The target is cysteine desulfurase from Aerococcus: MAYPKTAKLPGGAKVYQLHPDCKKYSLRDYHFAETKSGNFQYDQEVKPDFASARSVRLKITVDKELTGLKMNVTNQKGLKTVNVFKSDGMADFVEALDFILADMEKYQIIQVVSD

The starting binder is a nanobody, numbered sequentially along its chain: ELQLVESGGGLVQAGGSLTVSCAASGDIFSISAMGWSRQAPGKERELVAEILGPYVIFYADTVKGRFTISRDNAKNTLYLQMNSLKPEDTAMYYCAAKRLLSGPRTPRHWGQGTQVTVSG

Structure prediction before any mutation:
């Protein structure tokens, strides 16, 4: 199955693509794990700070041909999609996710194509 | 200029514990992530653990549950607490930092390393 060329976080406004210079070694360096199918998966617990008991999971999957990506945010258990932009009490998660995705942009993994 | 100085390495028996430290000085506000990598003789350097801002901690599968990375922002010091050490954990341990500076391949800044040797 083809991965979509663009992706966004659930409820988010920013639209991302893979960076044109994204390489497999960049994905590995950023802690994406290679799946059995040869795709790449980032799956990390995100906290608003290390002392928090609250967390979400950021999930990004890139196809083996580096043509597209999928993005999701889930609850701590990884079972339900979470829209951090709809809940007033989740602004701290928006800040954390923005930081992580901006850092991924700096390392040429993704780029913003519209918002 | 960013400087990273590791310390705390040494000889420890299998099953033992050891903490290594990395003191950061100079241009510390340009850092987006800090972490630990290790290199055993004849092997490639491998990432052990990394902290991205206050938000994400990564651990290599080989050390999960045994190693704990932490940072003391007041002292600008990164720590790696290593418990349940095994002979295969023997390596030179390097502190590394990723910078906020833009660029297509921003290199990590490395310290000189501290040797950890696990006997048994």
């Amino acid at each position: 199955m083809a991965y979509p060329k663009t992706a966004k976080l659930p409820g988010g406004a920013k639209v991302y693509q893979l960076h044109p210079d994204c390489k497999k070694y960049s994905l590995r360096d950023y802690h994406f794990a290679e799946t059995k199918s040869g795709n790449f998966q980032y799956d990390q617990e995100v906290k608003p700070d290390f002392a928090s008991a609250r967390s979400v999971r950021l999930k990004i999957t890139v196809d083996k041909e580096l043509t597209g990506l999928k993005m999701n945010v889930t609850n701590q258990k990884g079972l339900k999609t979470v829209n951090v932009f709809k809940s007033d009490g989740m602004a701290d998660f928006v800040e954390a996710l923005d930081f992580i995705l901006a850092d991924m942009e700096k390392y040429q993994i993704i780029q913003v194509v519209s918002d | 200029e960013l400087q990273l100085v590791e310390s705390g390495g040494g000889l420890v028996q299998a099953g033992g514990s050891l903490t290594v430290s990395c003191a950061a000085s100079g241009d510390i506000f340009s850092i987006s992530a800090m972490g630990w990598s290790r290199q055993a003789p004849g092997k490639e350097r491998e990432l052990v653990a990394e902290i991205l801002g206050p938000y994400v901690i990564f651990y290599a599968d080989t050390v999960k549950g045994r190693f704990t990375i932490s940072r003391d922002n007041a002292k600008n010091t990164l720590y790696l607490q290593m418990n349940s050490l095994k002979p295969e954990d023997t390596a030179m341990y390097y502190c590394a930092a990723k910078r906020l500076l833009s660029g297509p391949r921003t290199p990590r800044h490395w310290g000189q390393g501290t040797q950890v040797t696990v006997s048994g």

Every structure and outcome here is a computed prediction rather than a lab measurement.

## Round 1: F29S and R108Y

The F29S and R108Y changes seem to do nothing to predicted binding. Binder position 29, in CDR1, makes no lasting contact either way. In CDR3, tyrosine gives up the salt bridge to target D29, but binder R105 takes it over, which may explain the tie. The starting design remains the current lead.

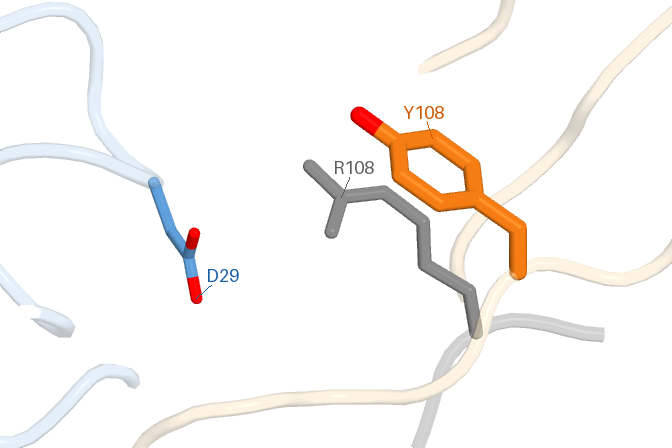
R108Y beside target D29, with the old side chain gray, the new one orange and the target's residues blue. Dashes in these pictures mark polar contacts in a single prediction; the discussion ignores those that don't recur across predictions.

## Round 2: S32N, Y55W and V56L

Together, S32N, Y55W and V56L are predicted to weaken binding greatly. In the current lead's CDR2, Y55 lies against target P48, A96 and F99, and V56 against Q44 and I100, while CDR1's S32 only grazes the target. The variant cannot be placed reliably, perhaps because larger side chains crowd this mostly nonpolar patch.

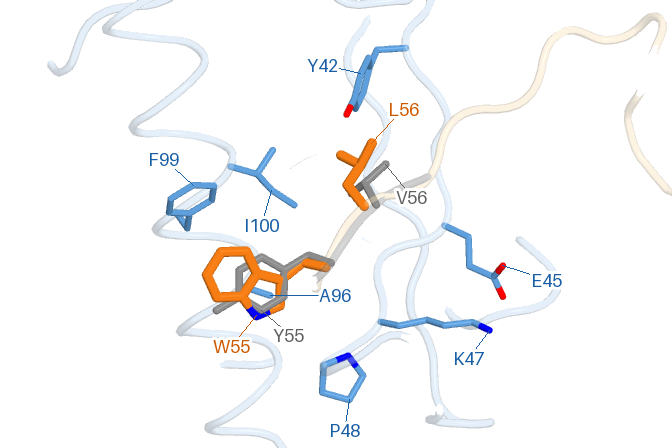
Y55W and V56L with target P48, A96, F99 and I100.

## Round 3: P54W, V56E and P104Y

P54W, V56E and P104Y: a far worse predicted binder. Beforehand, binder P54 shares a backbone hydrogen bond with target F50, and P104 rests on target Q108. Afterward, no convincing complex forms. Placing a charge beside the target's hydrophobic I100 could be costly, as could losing two loop-stiffening prolines.

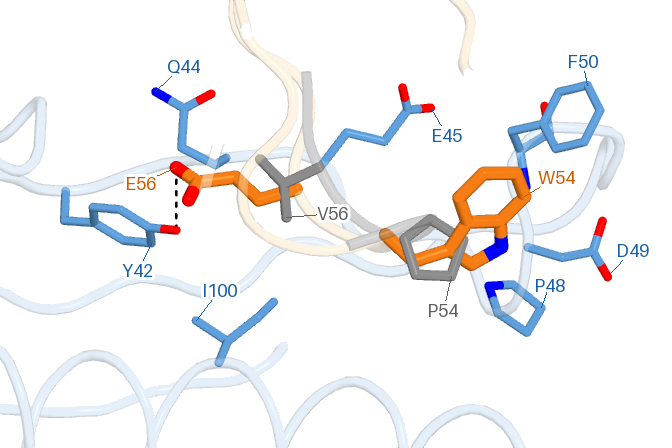
V56E and P54W with target Q44, F50 and I100.

## Round 4: E50D, Y55V and R108F

The E50D, Y55V and R108F changes badly hurt modelled binding, leaving the nanobody's placement uncertain. Each threatens a contact: aspartate may be too short to hydrogen-bond to target H31, valine offers target F99 less surface, and phenylalanine cannot form a salt bridge with target D29.

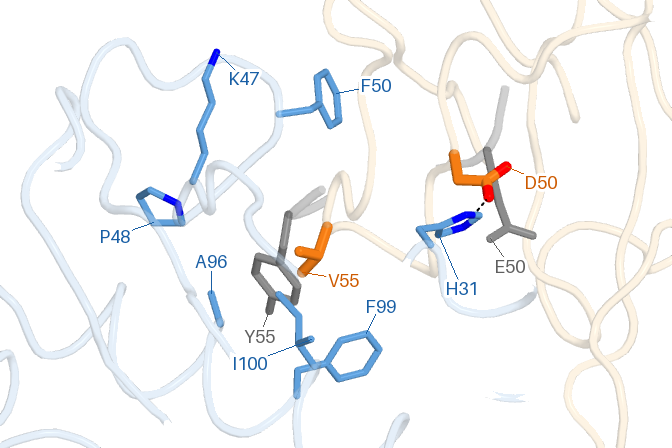
Y55V and E50D with target H31, P48, A96 and F99.

## Round 5: V56T, R99T and P104G

The V56T, R99T and P104G changes seem to help predicted binding, and all three enter the current lead. Their own contacts do not explain why: T56 only brushes target Y30, Y42, F50 and I100, G104 loosens the contact with target Q108, and binder position 99 still has no stable partner. Threonine's hydroxyl may suit the nearby tyrosines, or glycine may let CDR3 relax.

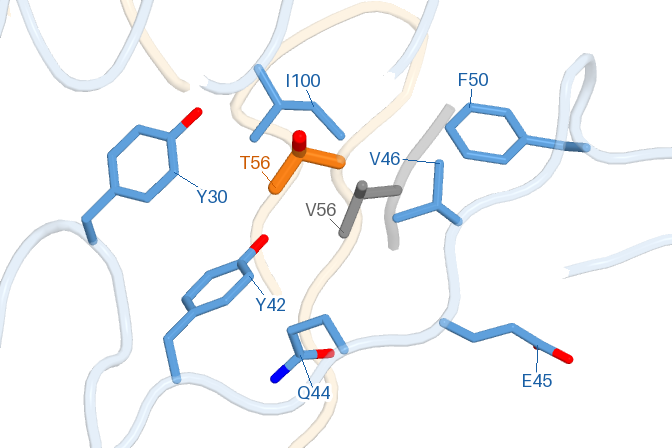
V56T among target Y30, Y42, Q44 and I100.

## Round 6: G53Y, P54Y and F58H

In the computed comparison, G53Y, P54Y and F58H weaken binding sharply. In the current lead, G53 skims target F50, P54 now sits on target F99, and F58 leans on target H31. No dependable arrangement emerges, possibly because the CDR2 turn has no room for two added rings.

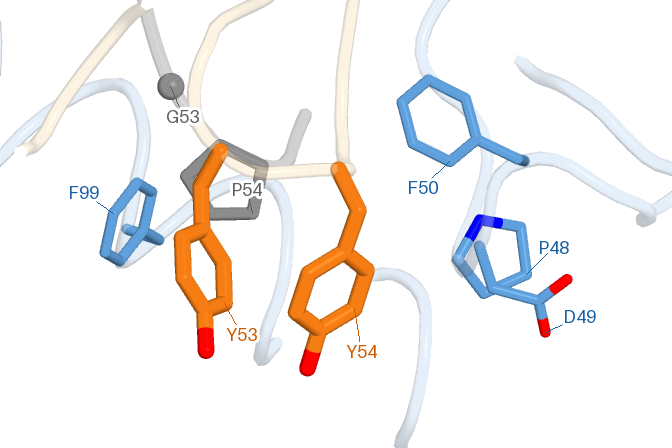
P54Y and G53Y near target F50 and F99.

## Round 7: P54L, Y55F and G104F

P54L, Y55F and G104F: a worse binder, by prediction. L54 keeps target F99, F55 trades target P48 for V46, and F104 finds no lasting partner. Binder L52 and T56 gain contacts with target tyrosines, but I57 leaves target F50 and E50 stops packing against target H31. CDR2 apparently resettles less favorably.

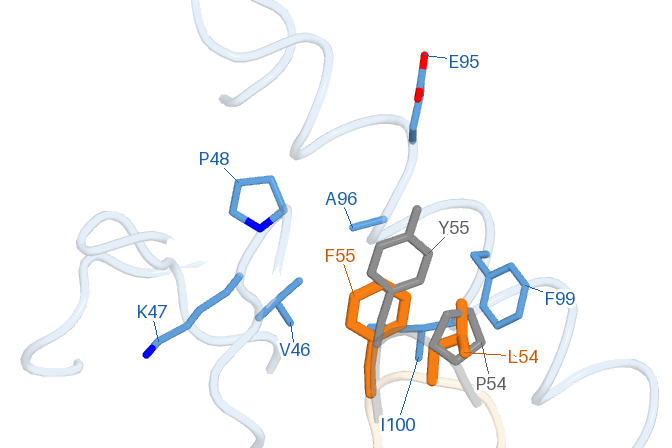
Y55F and P54L with target V46, P48 and F99.

## Round 8: F58S, G103Q and R105I

The F58S, G103Q and R105I changes severely hurt expected binding, and no trustworthy complex results. Serine removes the ring that lies against target H31. That is a plausible cause, since G103 and R105 make only glancing contacts, though changing them might also reshape CDR3.

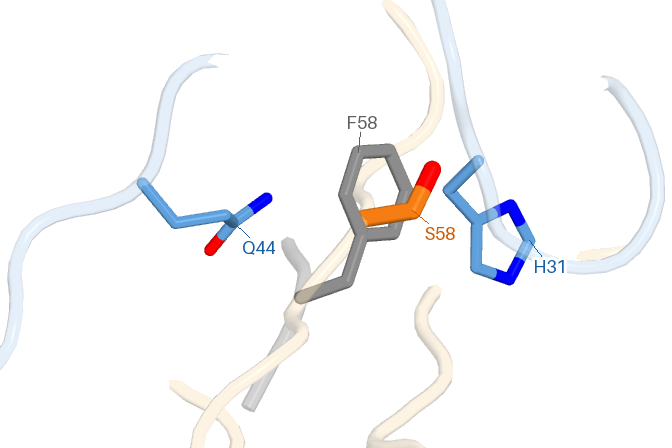
F58S beside target H31 and Q44.

## Round 9: S32G and L52I

The S32G and L52I changes seem to hurt predicted binding a great deal. Glycine loses the current lead's hydrogen bond from S32 to target Y107. Binder L52 touches target Y30 and H31, whereas isoleucine, branching nearer the backbone, reaches only Y30. Either loss could matter.

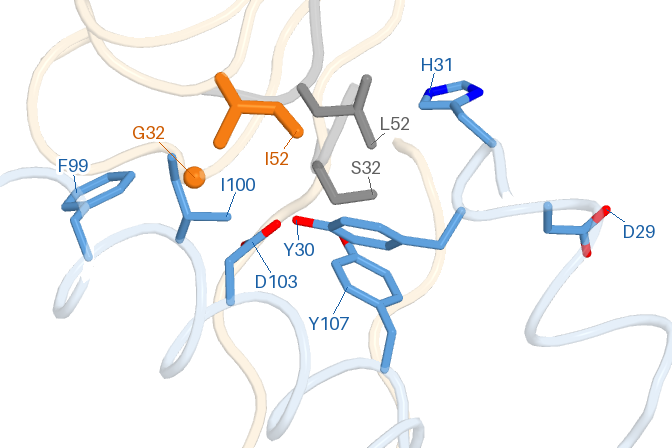
L52I and S32G with target Y30, H31 and Y107.

## Round 10: I28T, L52M and T106V

I28T, L52M and T106V are predicted to strengthen binding, and they join the current lead. M52 retains target Y30 and H31, and its flexible chain may fit them better. V106 stays against target Y107 but loses a hydrogen bond to D29, while binder position 28 remains outside the interface. Binder T56 gains target V46, and E50 loses its packing against target H31. No single change can take the credit.

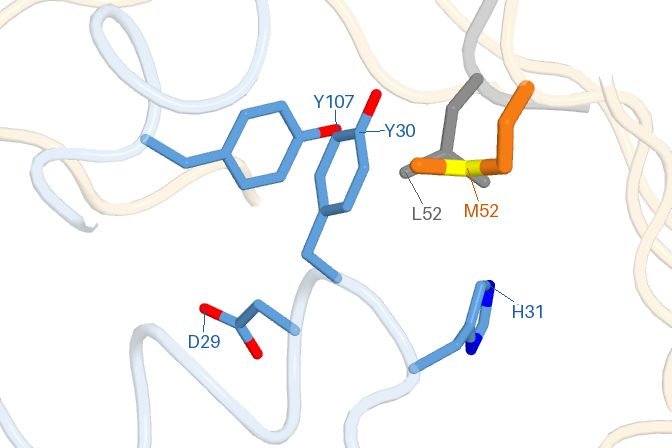
L52M beside target Y30 and H31.

## Round 11: M52R and T56V

M52R and T56V: a much worse binder in the model. Arginine puts a charge where methionine meets target Y30 and H31, valine removes a hydroxyl near target V46 and I100, and the nanobody no longer docks convincingly. The starting design docks with V56, so arginine is the likelier cause.

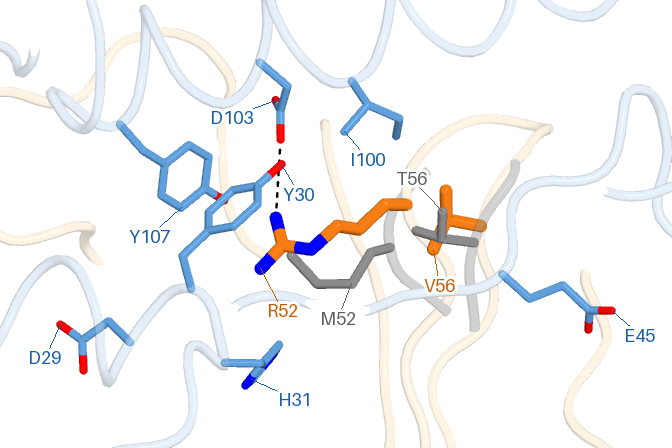
M52R and T56V with target Y30, H31 and I100.

## Round 12: Y55F, I57V and G103V

The Y55F, I57V and G103V changes hurt computed binding. F55 keeps the backbone hydrogen bond to target K47 but loses I100. The smaller V57 still meets target F50, and V103 only grazes target Q108. Both variants carrying Y55F fall behind, suggesting that tyrosine's extra reach is useful, though neither isolates it.

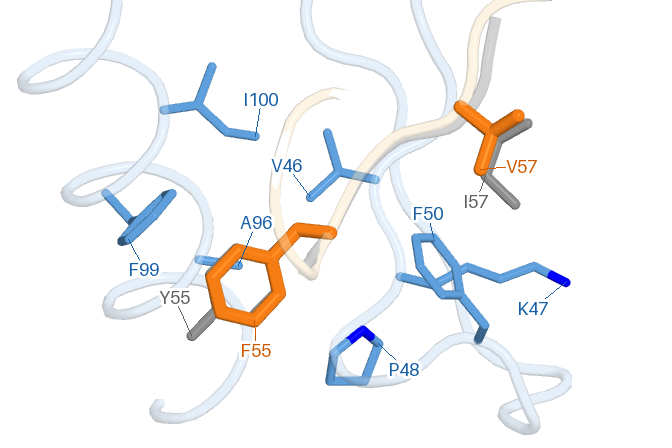
Y55F and I57V with target K47, F50 and I100.

## Round 13: M52L and T56I

The M52L and T56I changes seem to hurt greatly in the prediction. Binder position 52 moves from target Y30 and H31 to F99 and I100, I56 adds target Q44, and P54 loses target F99. This resembles the starting arrangement. Since L52 reaches Y30 and H31 in an earlier lead with T56, the larger, nonpolar isoleucine may drive the shift.

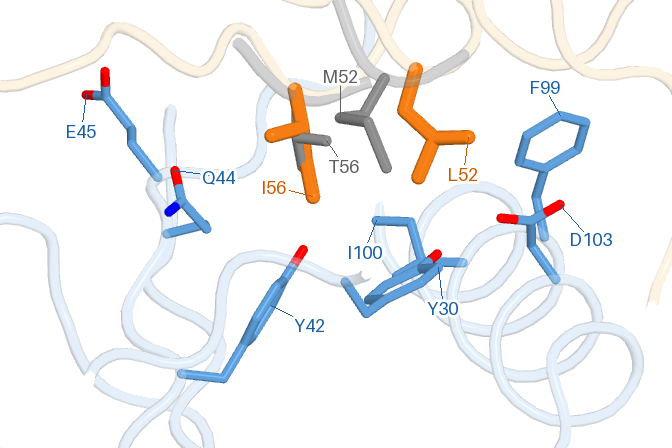
T56I and M52L with target Y30, Q44, F99 and I100.

## Round 14: E50Y, P54V and G103H

E50Y, P54V and G103H are expected to weaken binding drastically, and no reliable placement is found. Tyrosine replaces the carboxylate that hydrogen-bonds to target H31, valine replaces the proline against target F99, and histidine adds bulk near target Q108. Any of these could disturb the fit.

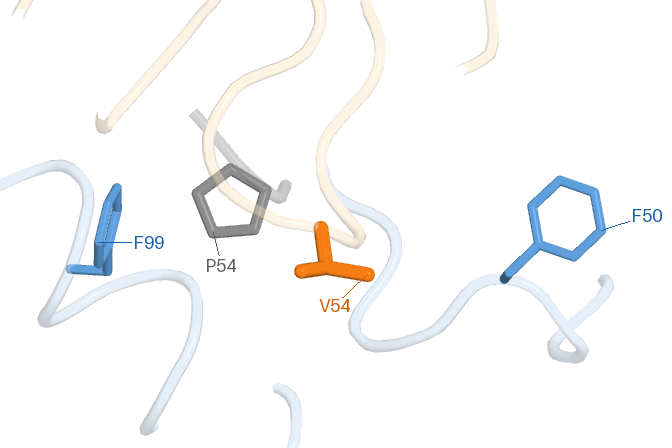
P54V with target F50 and F99.

## Round 15: M52L, T56V and K98R

M52L, T56V and K98R: a worse predicted binder. R98 exchanges a hydrogen bond to the target's D29 backbone for a salt bridge to D103 and packing against Y30 and Y107. However, L52 again shifts to target F99 and I100, which binder P54 and Y55 respectively lose. The added contacts apparently fail to offset the rearranged CDR2.

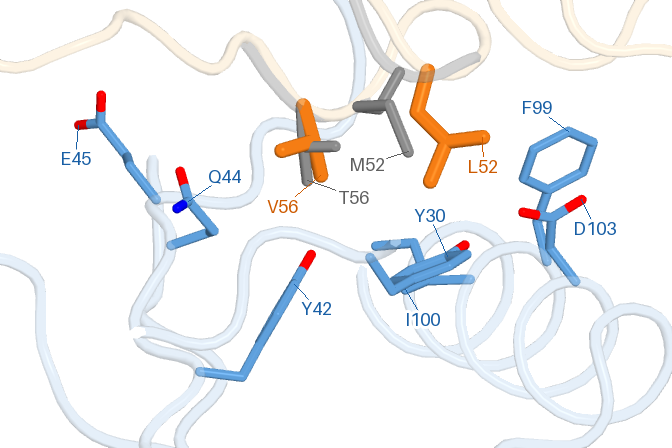
T56V and M52L with target Q44, F99, I100 and D103.

## Round 16: S32D and L100V

The S32D and L100V changes help predicted binding, and both are kept. Binder L100 only skims target K106, whereas valine nestles against K106 and Y107. D32 packs against and hydrogen-bonds to that same tyrosine, and E50 regains its packing against target H31. These gains presumably outweigh repulsion between D32 and the target's nearby D103.

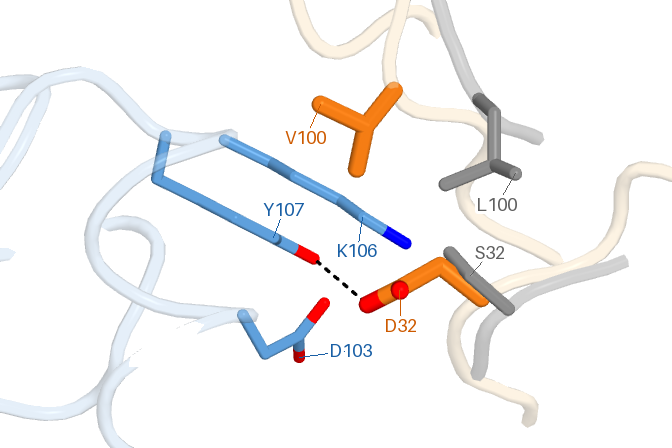
S32D and L100V with target D103, K106 and Y107.

## The final design

The best design carries I28T, S32D, L52M, V56T, R99T, L100V, P104G and T106V. It is predicted to bind far better than the start, with a confidently modelled interface.

Its sequence is: ELQLVESGGGLVQAGGSLTVSCAASGDTFSIDAMGWSRQAPGKERELVAEIMGPYTIFYADTVKGRFTISRDNAKNTLYLQMNSLKPEDTAMYYCAAKTVLSGGRVPRHWGQGTQVTVSG

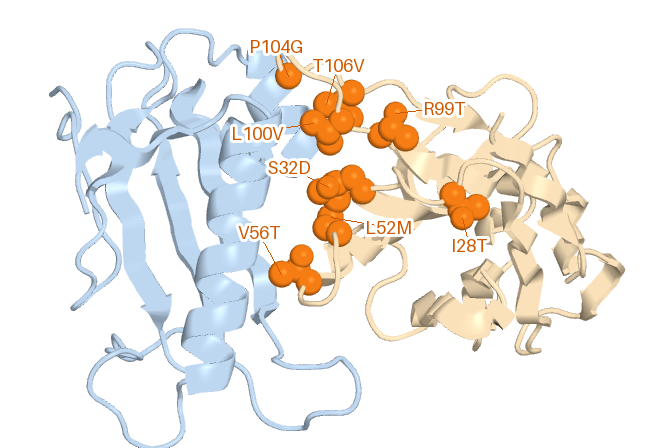
The final complex, with the target pale blue, the binder pale orange and side chains that differ from the start as orange spheres.

The predictions favor an interface carried by CDR2. Proline at 54, tyrosine at 55 and a small, polar threonine at 56 cover the target's hydrophobic V46, P48, A96, F99 and I100, while isoleucines at 51 and 57 hold target F50. A flexible methionine at 52 meets target Y30 and H31, and binder L47, E50 and F58 also surround that histidine.

Around target Y107, they favor a hydrogen-bonding side chain at binder position 32 and compact valines at 100 and 106. Binder K98 and G103 add hydrogen bonds to target D29 and Q108, respectively.

Because every round combines changes, individual preferences remain inferences. Still, the predictions argue against replacing P54, Y55, E50, F58 or G103, putting arginine or isoleucine at 52, or making 56 bulky or charged. New contacts elsewhere appear to be poor compensation for disturbing the fit of CDR2.